The target is a DUF5666 domain-containing protein from Bacilli, possibly a single domain of it.

Target sequence: MATVLGILGFASFAEAGNNFIKYDTTVGKFNGNGYSNTQTKVVDGQKAEMSHTSNGGYNVDVRTDFDITDGDGTTGPWARDVKAGDSRKLTNGHNAGNKVRLHFSNDITTRVDTQAKGSWASN

Starting minibinder sequence: QAVPLRLNDVIDRAAGRGPNADVYNSLRRIVRTILDALRMPPAELRAGLEEQLAAAEADERDRQAPFRVRSYRTMIELVDELA

Backbone model:
Amino acid sequence: MATVLGILGFASFAEAGNNFIKYDTTVGKFNGNGYSNTQTKVVDGQKAEMSHTSNGGYNVDVRTDFDITDGDGTTGPWARDVKAGDSRKLTNGHNAGNKVRLHFSNDITTRVDTQAKGSWASN
Amino acid sequence: QAVPLRLNDVIDRAAGRGPNADVYNSLRRIVRTILDALRMPPAELRAGLEEQLAAAEADERDRQAPFRVRSYRTMIELVDELA
Repeated sequence: MATVLGILGFASFAEAGNNFIKYDTTVGKFNGNGYSNTQTKVVDGQKAEMSHTSNGGYNVDVRTDFDITDGDGTTGPWARDVKAGDSRKLTNGHNAGNKVRLHFSNDITTRVDTQAKGSWASN
Repeated sequence: QAVPLRLNDVIDRAAGRGPNADVYNSLRRIVRTILDALRMPPAELRAGLEEQLAAAEADERDRQAPFRVRSYRTMIELVDELA
């Protein structure tokens, strides 16, 4: 008898929230952008969380955003003036199963490229 | 330093409602504030906007890219007008 039945189907586990992943992106000067890697949303509308560790000495605006290829076409509101050492809970309306990312935006008056480092969870 | 009108909000409005007089007037106020109140050299602002225009034109992952392109082009024209 062939042992063909040893395959366990793994559904995506459904836990409240998901693990924090690191982000490290350059945010362009003059209202430039930066983006985290994506995560799959776990719980409809649950606030994402972020812990911002470095921004090159500049504040940055941050929101949850959709991935154009696999997102739900929505964005969360901007969390304003996020600085190094901040932790934020990010309001959003993303649905479970959709790809979500963080979107970092510099002010138009930011005259140098900046770095955004930290960790986040889409939840 | 806070700018009284945030450009990322104006771009969101342009994306949600298309170009209109309120978007244009908001872009004009932003450019005027940067030139007059913050006293940024016009050539510096123009060059920064051109850099971000090129980035938006190349960005295949941002659904707002067309609205950012239109907004940055409008702002470059406004720098030339208001400088």

All structures and binding effects described here come from computation, not from experiment.

The first candidate makes the binder substitutions E60→R and T74→I. Loop residue E60 only grazes target I68, and T74, in helix 4, has no lasting contact. The candidate is predicted to bind more tightly than the starting design and becomes the reference, on which candidates are built until one outranks it. Neither new side chain adds a contact, so the cause is unclear, although binder L5 now lies against target I108 and T109 and makes a backbone hydrogen bond to D107.

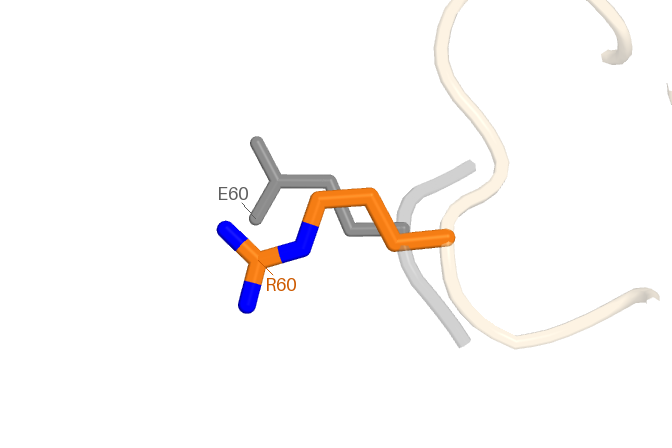
E60→R, with the old side chain gray and the new one orange; target residues, blue in the close-ups, are too distant to appear here. In every panel, a dashed line is a polar contact in that particular model; a bond that most other predictions lack is treated as absent in the text.

D59→E is next, together with Y72→E. Binder D59 hydrogen-bonds from a loop to target Y35, and Y72, in helix 4, to the backbone of target N31. The result is a large predicted loss, and the reference stays. Both bonds disappear, as do binder L5's contacts. The longer E59 may overshoot its partner, while E72 lacks tyrosine's reach and hydrogen-bond donor.

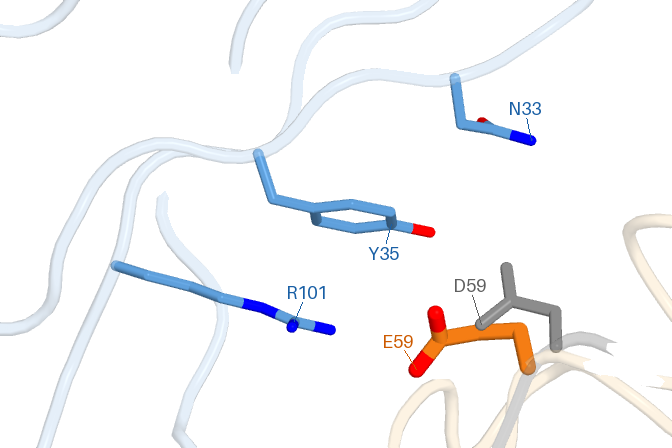
D59→E with target N33, Y35 and R101.

E44→W and Q64→I alter a helix 3 salt bridge to target R111 and a helix 4 hydrogen bond to target R63. This candidate ranks far lower. W44 rests against R111 but cannot balance its charge, and I64 only brushes target R63. Both arginines probably prefer polar partners.

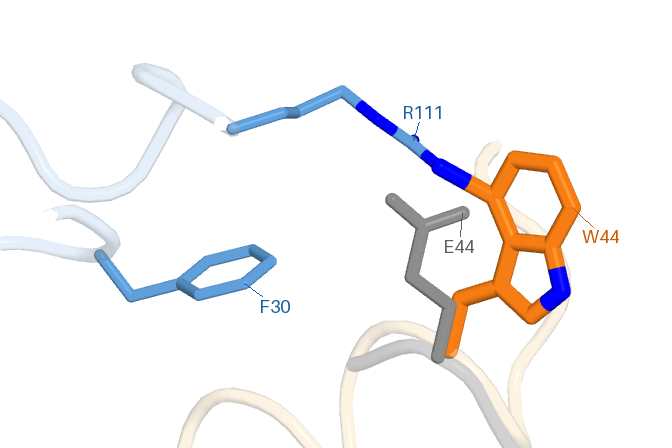
E44→W with target F30 and R111.

E44→F changes the same partner of target R111, alongside P4→H at a loop proline that lightly touches target D81 and D107. The pair is predicted to bind more weakly. F44 meets target F30 and R111, and H4 hydrogen-bonds to D81, but binder R6 loses its salt bridges to target D61 and D81. The new contacts apparently do not repay the lost charge pairs.

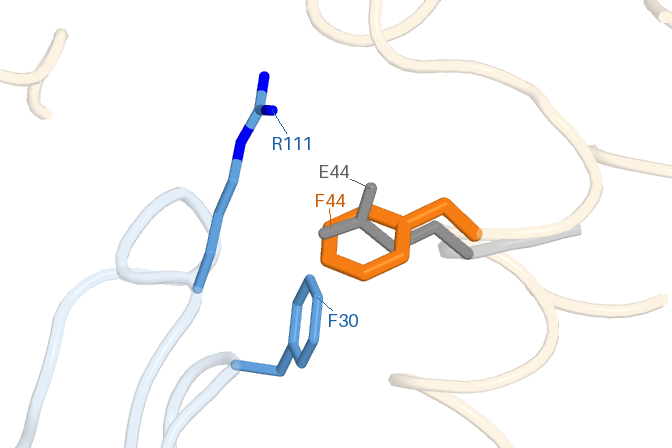
E44→F with target F30 and R111.

E57→R in helix 3 and F67→Y in helix 4 replace residues that make no sustained contact with the target. The prediction is essentially unchanged, and neither is kept. Both new side chains also stay clear of the target, which may explain why even a charge reversal is tolerated.

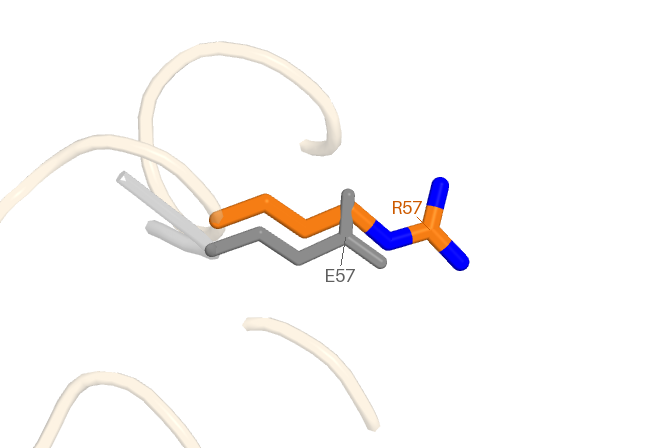
E57→R, with no target residue near enough to draw.

R6→Y and R63→S replace two loop arginines of the binder. R6 forms salt bridges with target D61 and D81, lies along R80 and bonds through its backbone to D107, while binder R63 leans on target F66 and I68. The candidate is expected to reduce affinity sharply. Y6 retains only R80, and S63 only F66. Losing the positive charge beside the aspartates is a plausible cause, though the shorter serine may contribute.

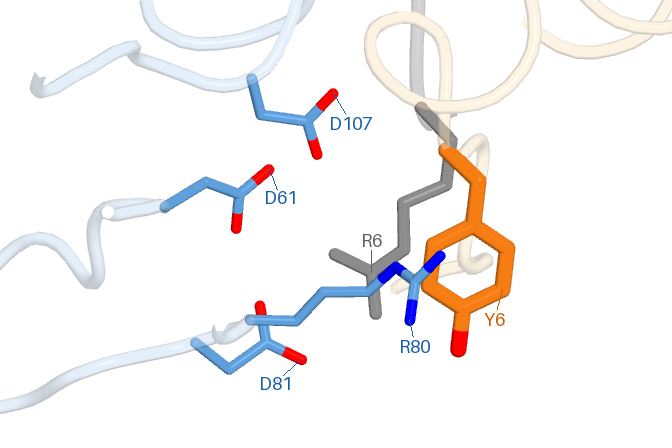
R6→Y with target D61, R80, D81 and D107.

D12→E is combined with D59→Y. In helix 1, D12 forms a salt bridge with target R63 and a hydrogen bond with W78, while D59 bonds to target Y35. The candidate comes out far behind in the prediction. E12 keeps W78 but switches from R63 to R80, and Y59 leaves Y35 for target I68 and R101. The original short acids seem to fit better.

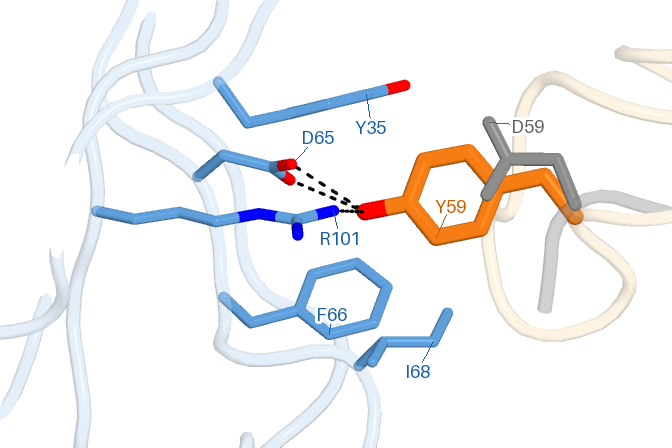
D59→Y, with the old binder laid onto the new pose, beside target Y35, I68 and R101.

D12→E, at the partner of target R63 and W78, is then paired with R68→P, which replaces a helix 4 arginine hydrogen-bonded to target N31. The predicted loss is large. E12 holds only W78, and P68 makes no lasting contact. Proline cannot donate hydrogen bonds and may also distort the helix.

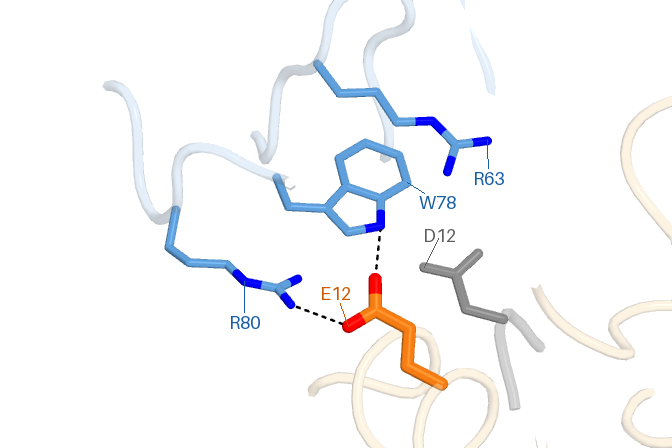
D12→E with target R63, W78 and R80.

Another candidate joins D12→E to V3→D, at a loop valine that skims target D107. It ranks lower. This time E12 preserves the bonds to target R63 and W78, but D3 stays away from the target, and binder L5 and R6 lose their backbone bonds to D107. Repulsion between D3 and D107 could be responsible, although the extra length of E12 cannot be excluded.

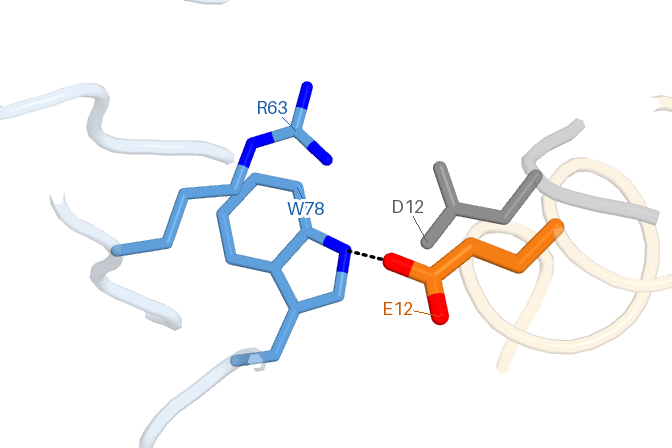
D12→E with target R63 and W78.

D9→F and D12→L change the helix 1 aspartates that pair with target R80 and R63, respectively. Weaker binding is predicted. Neither new side chain engages the target, which suggests that this arginine-rich patch offers little to hydrophobic groups.

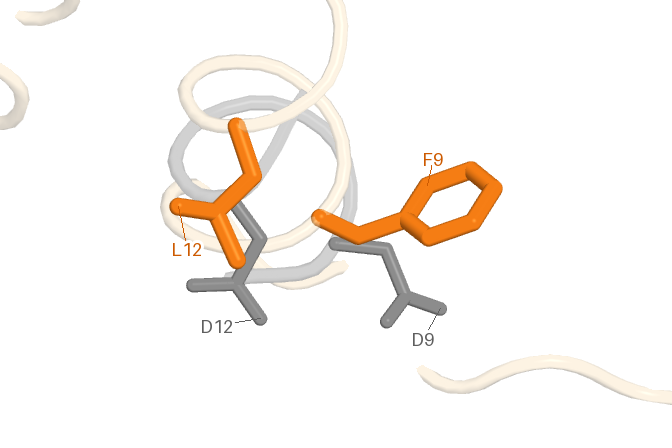
D9→F and D12→L, with the old binder laid onto the new pose and no target residue close enough to draw.

N8→I is tested with M40→W. N8, in helix 1, hydrogen-bonds to target D61, R80 and S105 and sits against W78, while loop residue M40 touches target F30 and R111. The candidate comes out behind in the prediction. I8 contacts W78 and S105 and bonds to N31 through its backbone, and W40 additionally reaches T109. The added packing probably cannot replace the asparagine's hydrogen-bond network.

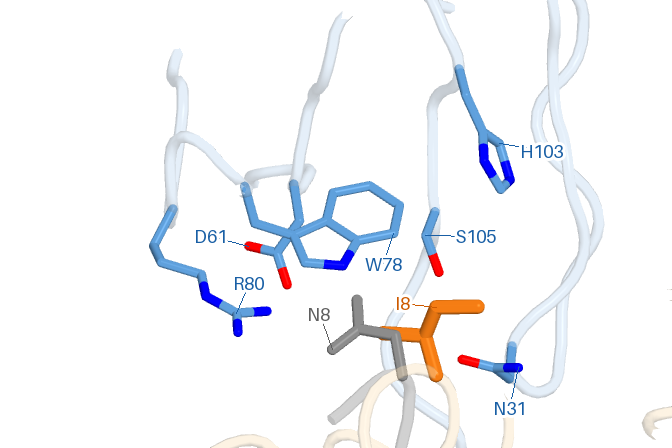
N8→I with target N31, D61, W78, R80 and S105.

G16→A changes a helix 1 glycine with no stable target contact, and R60→E restores the starting residue at a position that grazes target I68. The candidate ranks far lower, with no change in contacts to explain it. Together with the first candidate, this hints that arginine is preferred at 60, perhaps through longer-range electrostatics, but alanine could instead strain the end of helix 1.

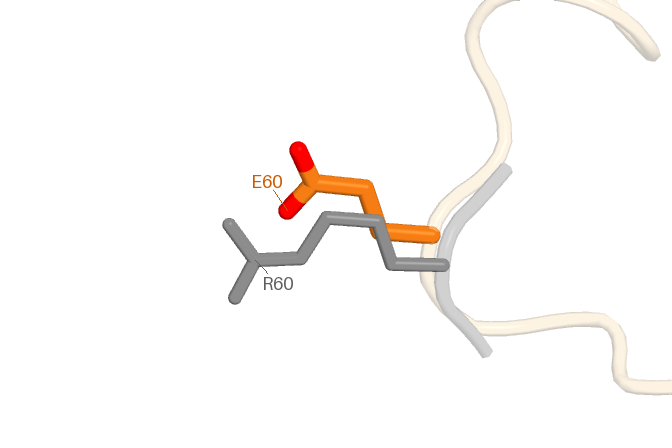
R60→E, with no target residue within drawing range.

L5→V and R63→Q shorten two binder loop residues. L5 contacts target D107, I108 and T109, and binder R63 contacts target F66 and I68. The pair is predicted to bind much more weakly. V5 only brushes D107 and I108, Q63 keeps F66 alone, and binder N8 loses its bonds to target D61 and R80. Reach may matter at either position, as serine at 63 also gives up I68.

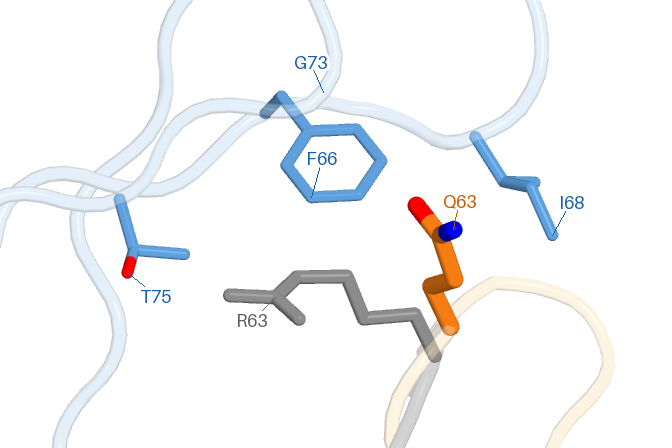
R63→Q with target F66, I68, G73 and T75.

R17→G replaces a loop residue that does not engage the target, and L45→F a helix 3 leucine that touches target F30. This gives a predicted gain, and the candidate becomes the reference. F45 spans target F30 and I108, and binder I30 also meets I108, although the binder's backbone bonds to target D107 and K29 are lost. The larger ring probably fills this hydrophobic patch better, but a contribution from G17 remains possible.

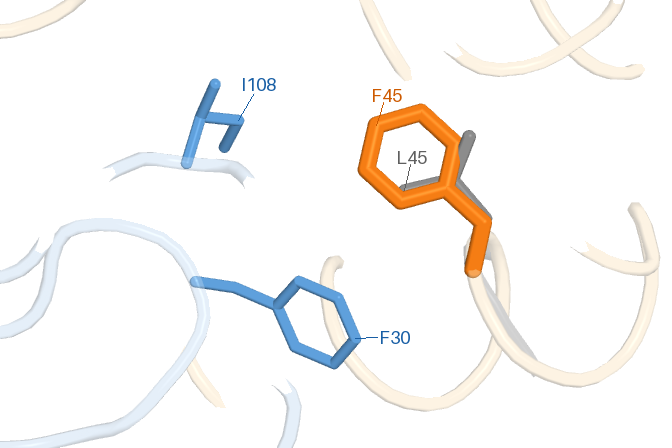
L45→F with target F30 and I108.

F67→Y returns with S71→I, both at helix 4 positions without persistent target contacts. The candidate ranks about level with the reference and is not adopted. Binder M75 now touches target I108, but the new side chains remain off the interface, consistent with the earlier tolerance of Y67.

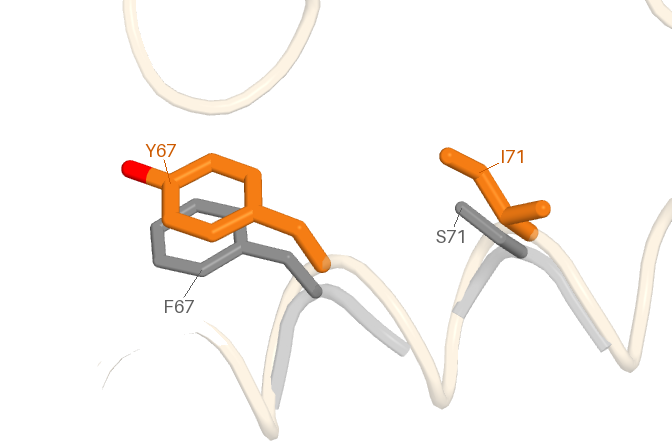
F67→Y and S71→I, with no target residue near enough to show.

R6→D is paired with Q52→M. R6 bridges target D61 and D81, and Q52, in helix 3, rests against target K29. The candidate is expected to reduce affinity. M52 spreads over target G28, K29 and F30. D6 pairs with target R80 but sits near the like-charged D61, while binder N8 and D9 lose their bonds to R80. The reversed charge probably upsets this polar network.

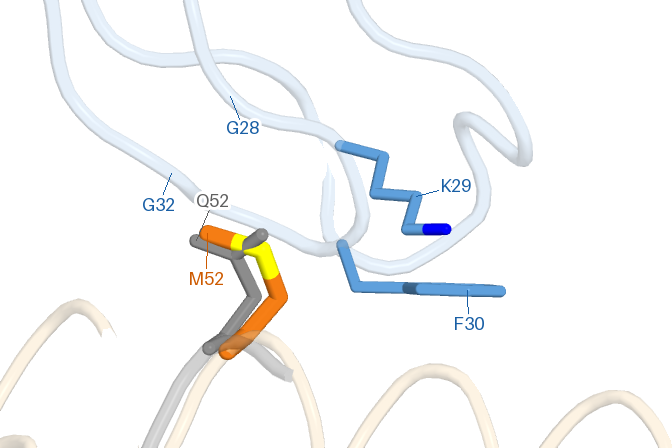
Q52→M with target G28, K29, F30 and G32.

L38→H changes a helix 2 contact with target T109, and D62→V a loop aspartate hydrogen-bonded to target N33. A large predicted loss follows. H38 still touches T109, whereas V62 only skims N33 and its surroundings, and binder N8 loses its bonds to target D61 and R80. The missing N33 bond may loosen the loop, though histidine's polarity could also be costly.

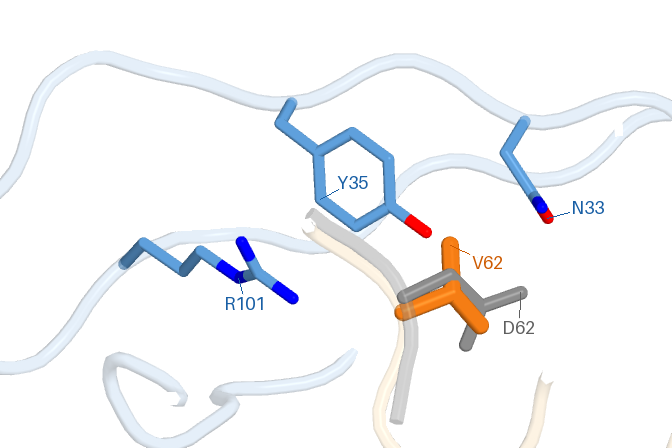
D62→V with target N33, Y35 and R101.

E44→K and L49→R both fall in helix 3, where E44 pairs with target R111 and L49 lightly touches target I108. The candidate ranks far lower, and its placement is too uncertain to assign contacts. K44 would be expected to repel R111, and R49 would bring a charge toward the hydrophobic patch.

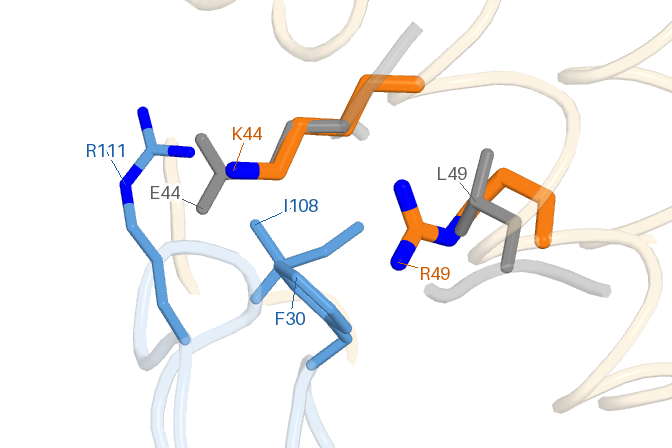
E44→K and L49→R with target F30, I108 and R111.

G48→W replaces a helix 3 glycine that just reaches target F30, and D59→M the hydrogen-bond partner of target Y35. Binding is predicted to be much weaker, and no reliable arrangement of the complex emerges. Tryptophan may not fit where glycine allows a close approach, and methionine is poorly suited to bonding with Y35.

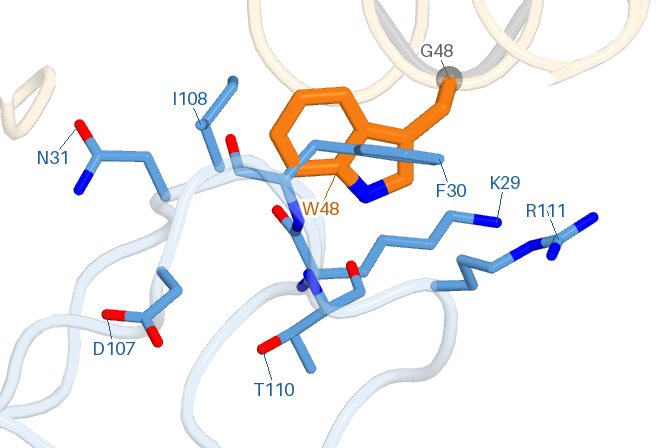
G48→W, with the variant laid onto the earlier design's pose, near target F30, N31, I108 and R111.

The best design carries R17→G, L45→F, E60→R and T74→I. It ranks far higher than the starting design, and its interface is predicted with confidence.

Final sequence: QAVPLRLNDVIDRAAGGGPNADVYNSLRRIVRTILDALRMPPAEFRAGLEEQLAAAEADRRDRQAPFRVRSYRIMIELVDELA

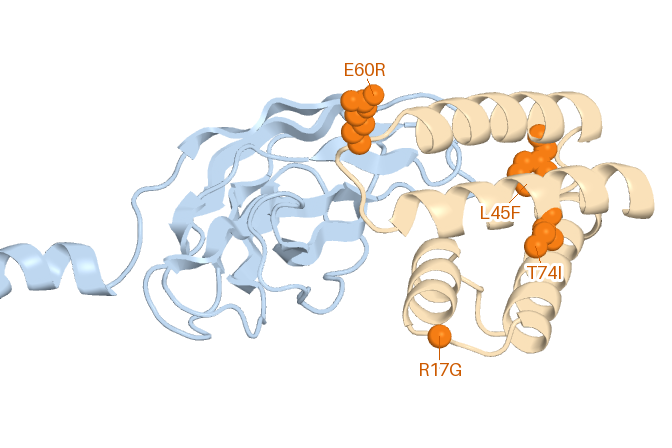
The final complex, with the target pale blue, the binder pale orange and side chains that differ from the start as orange spheres.

Because substitutions come in pairs, preferences at single positions are inferences. The predictions favor a binder that matches the target's charges: arginine at 6 for target D61 and D81, aspartates at 9 and 12 for target R80 and R63, and glutamate at 44 for target R111. They favor hydrogen bonds from binder N8 to target D61, R80 and S105, from binder D59 and D62 to target Y35 and N33, and from binder Q64, R68 and Y72 to target R63 and N31. Hydrophobic side chains suit the target's F30, I108 and T109 patch, covered by binder L7, I30, I34, L38, M40 and F45. Leucine at 5 and arginines at 60 and 63 also appear worth keeping, while 57, 67 and 71 seem tolerant.

The predictions disfavor trading salt bridges or hydrogen bonds for hydrophobic bulk, reversing charge at 6 or 44, and lengthening the aspartates at 12 and 59. An acid at 3, a large residue at 48, a charge at 49 and proline at 68 likewise appear only in candidates that rank lower.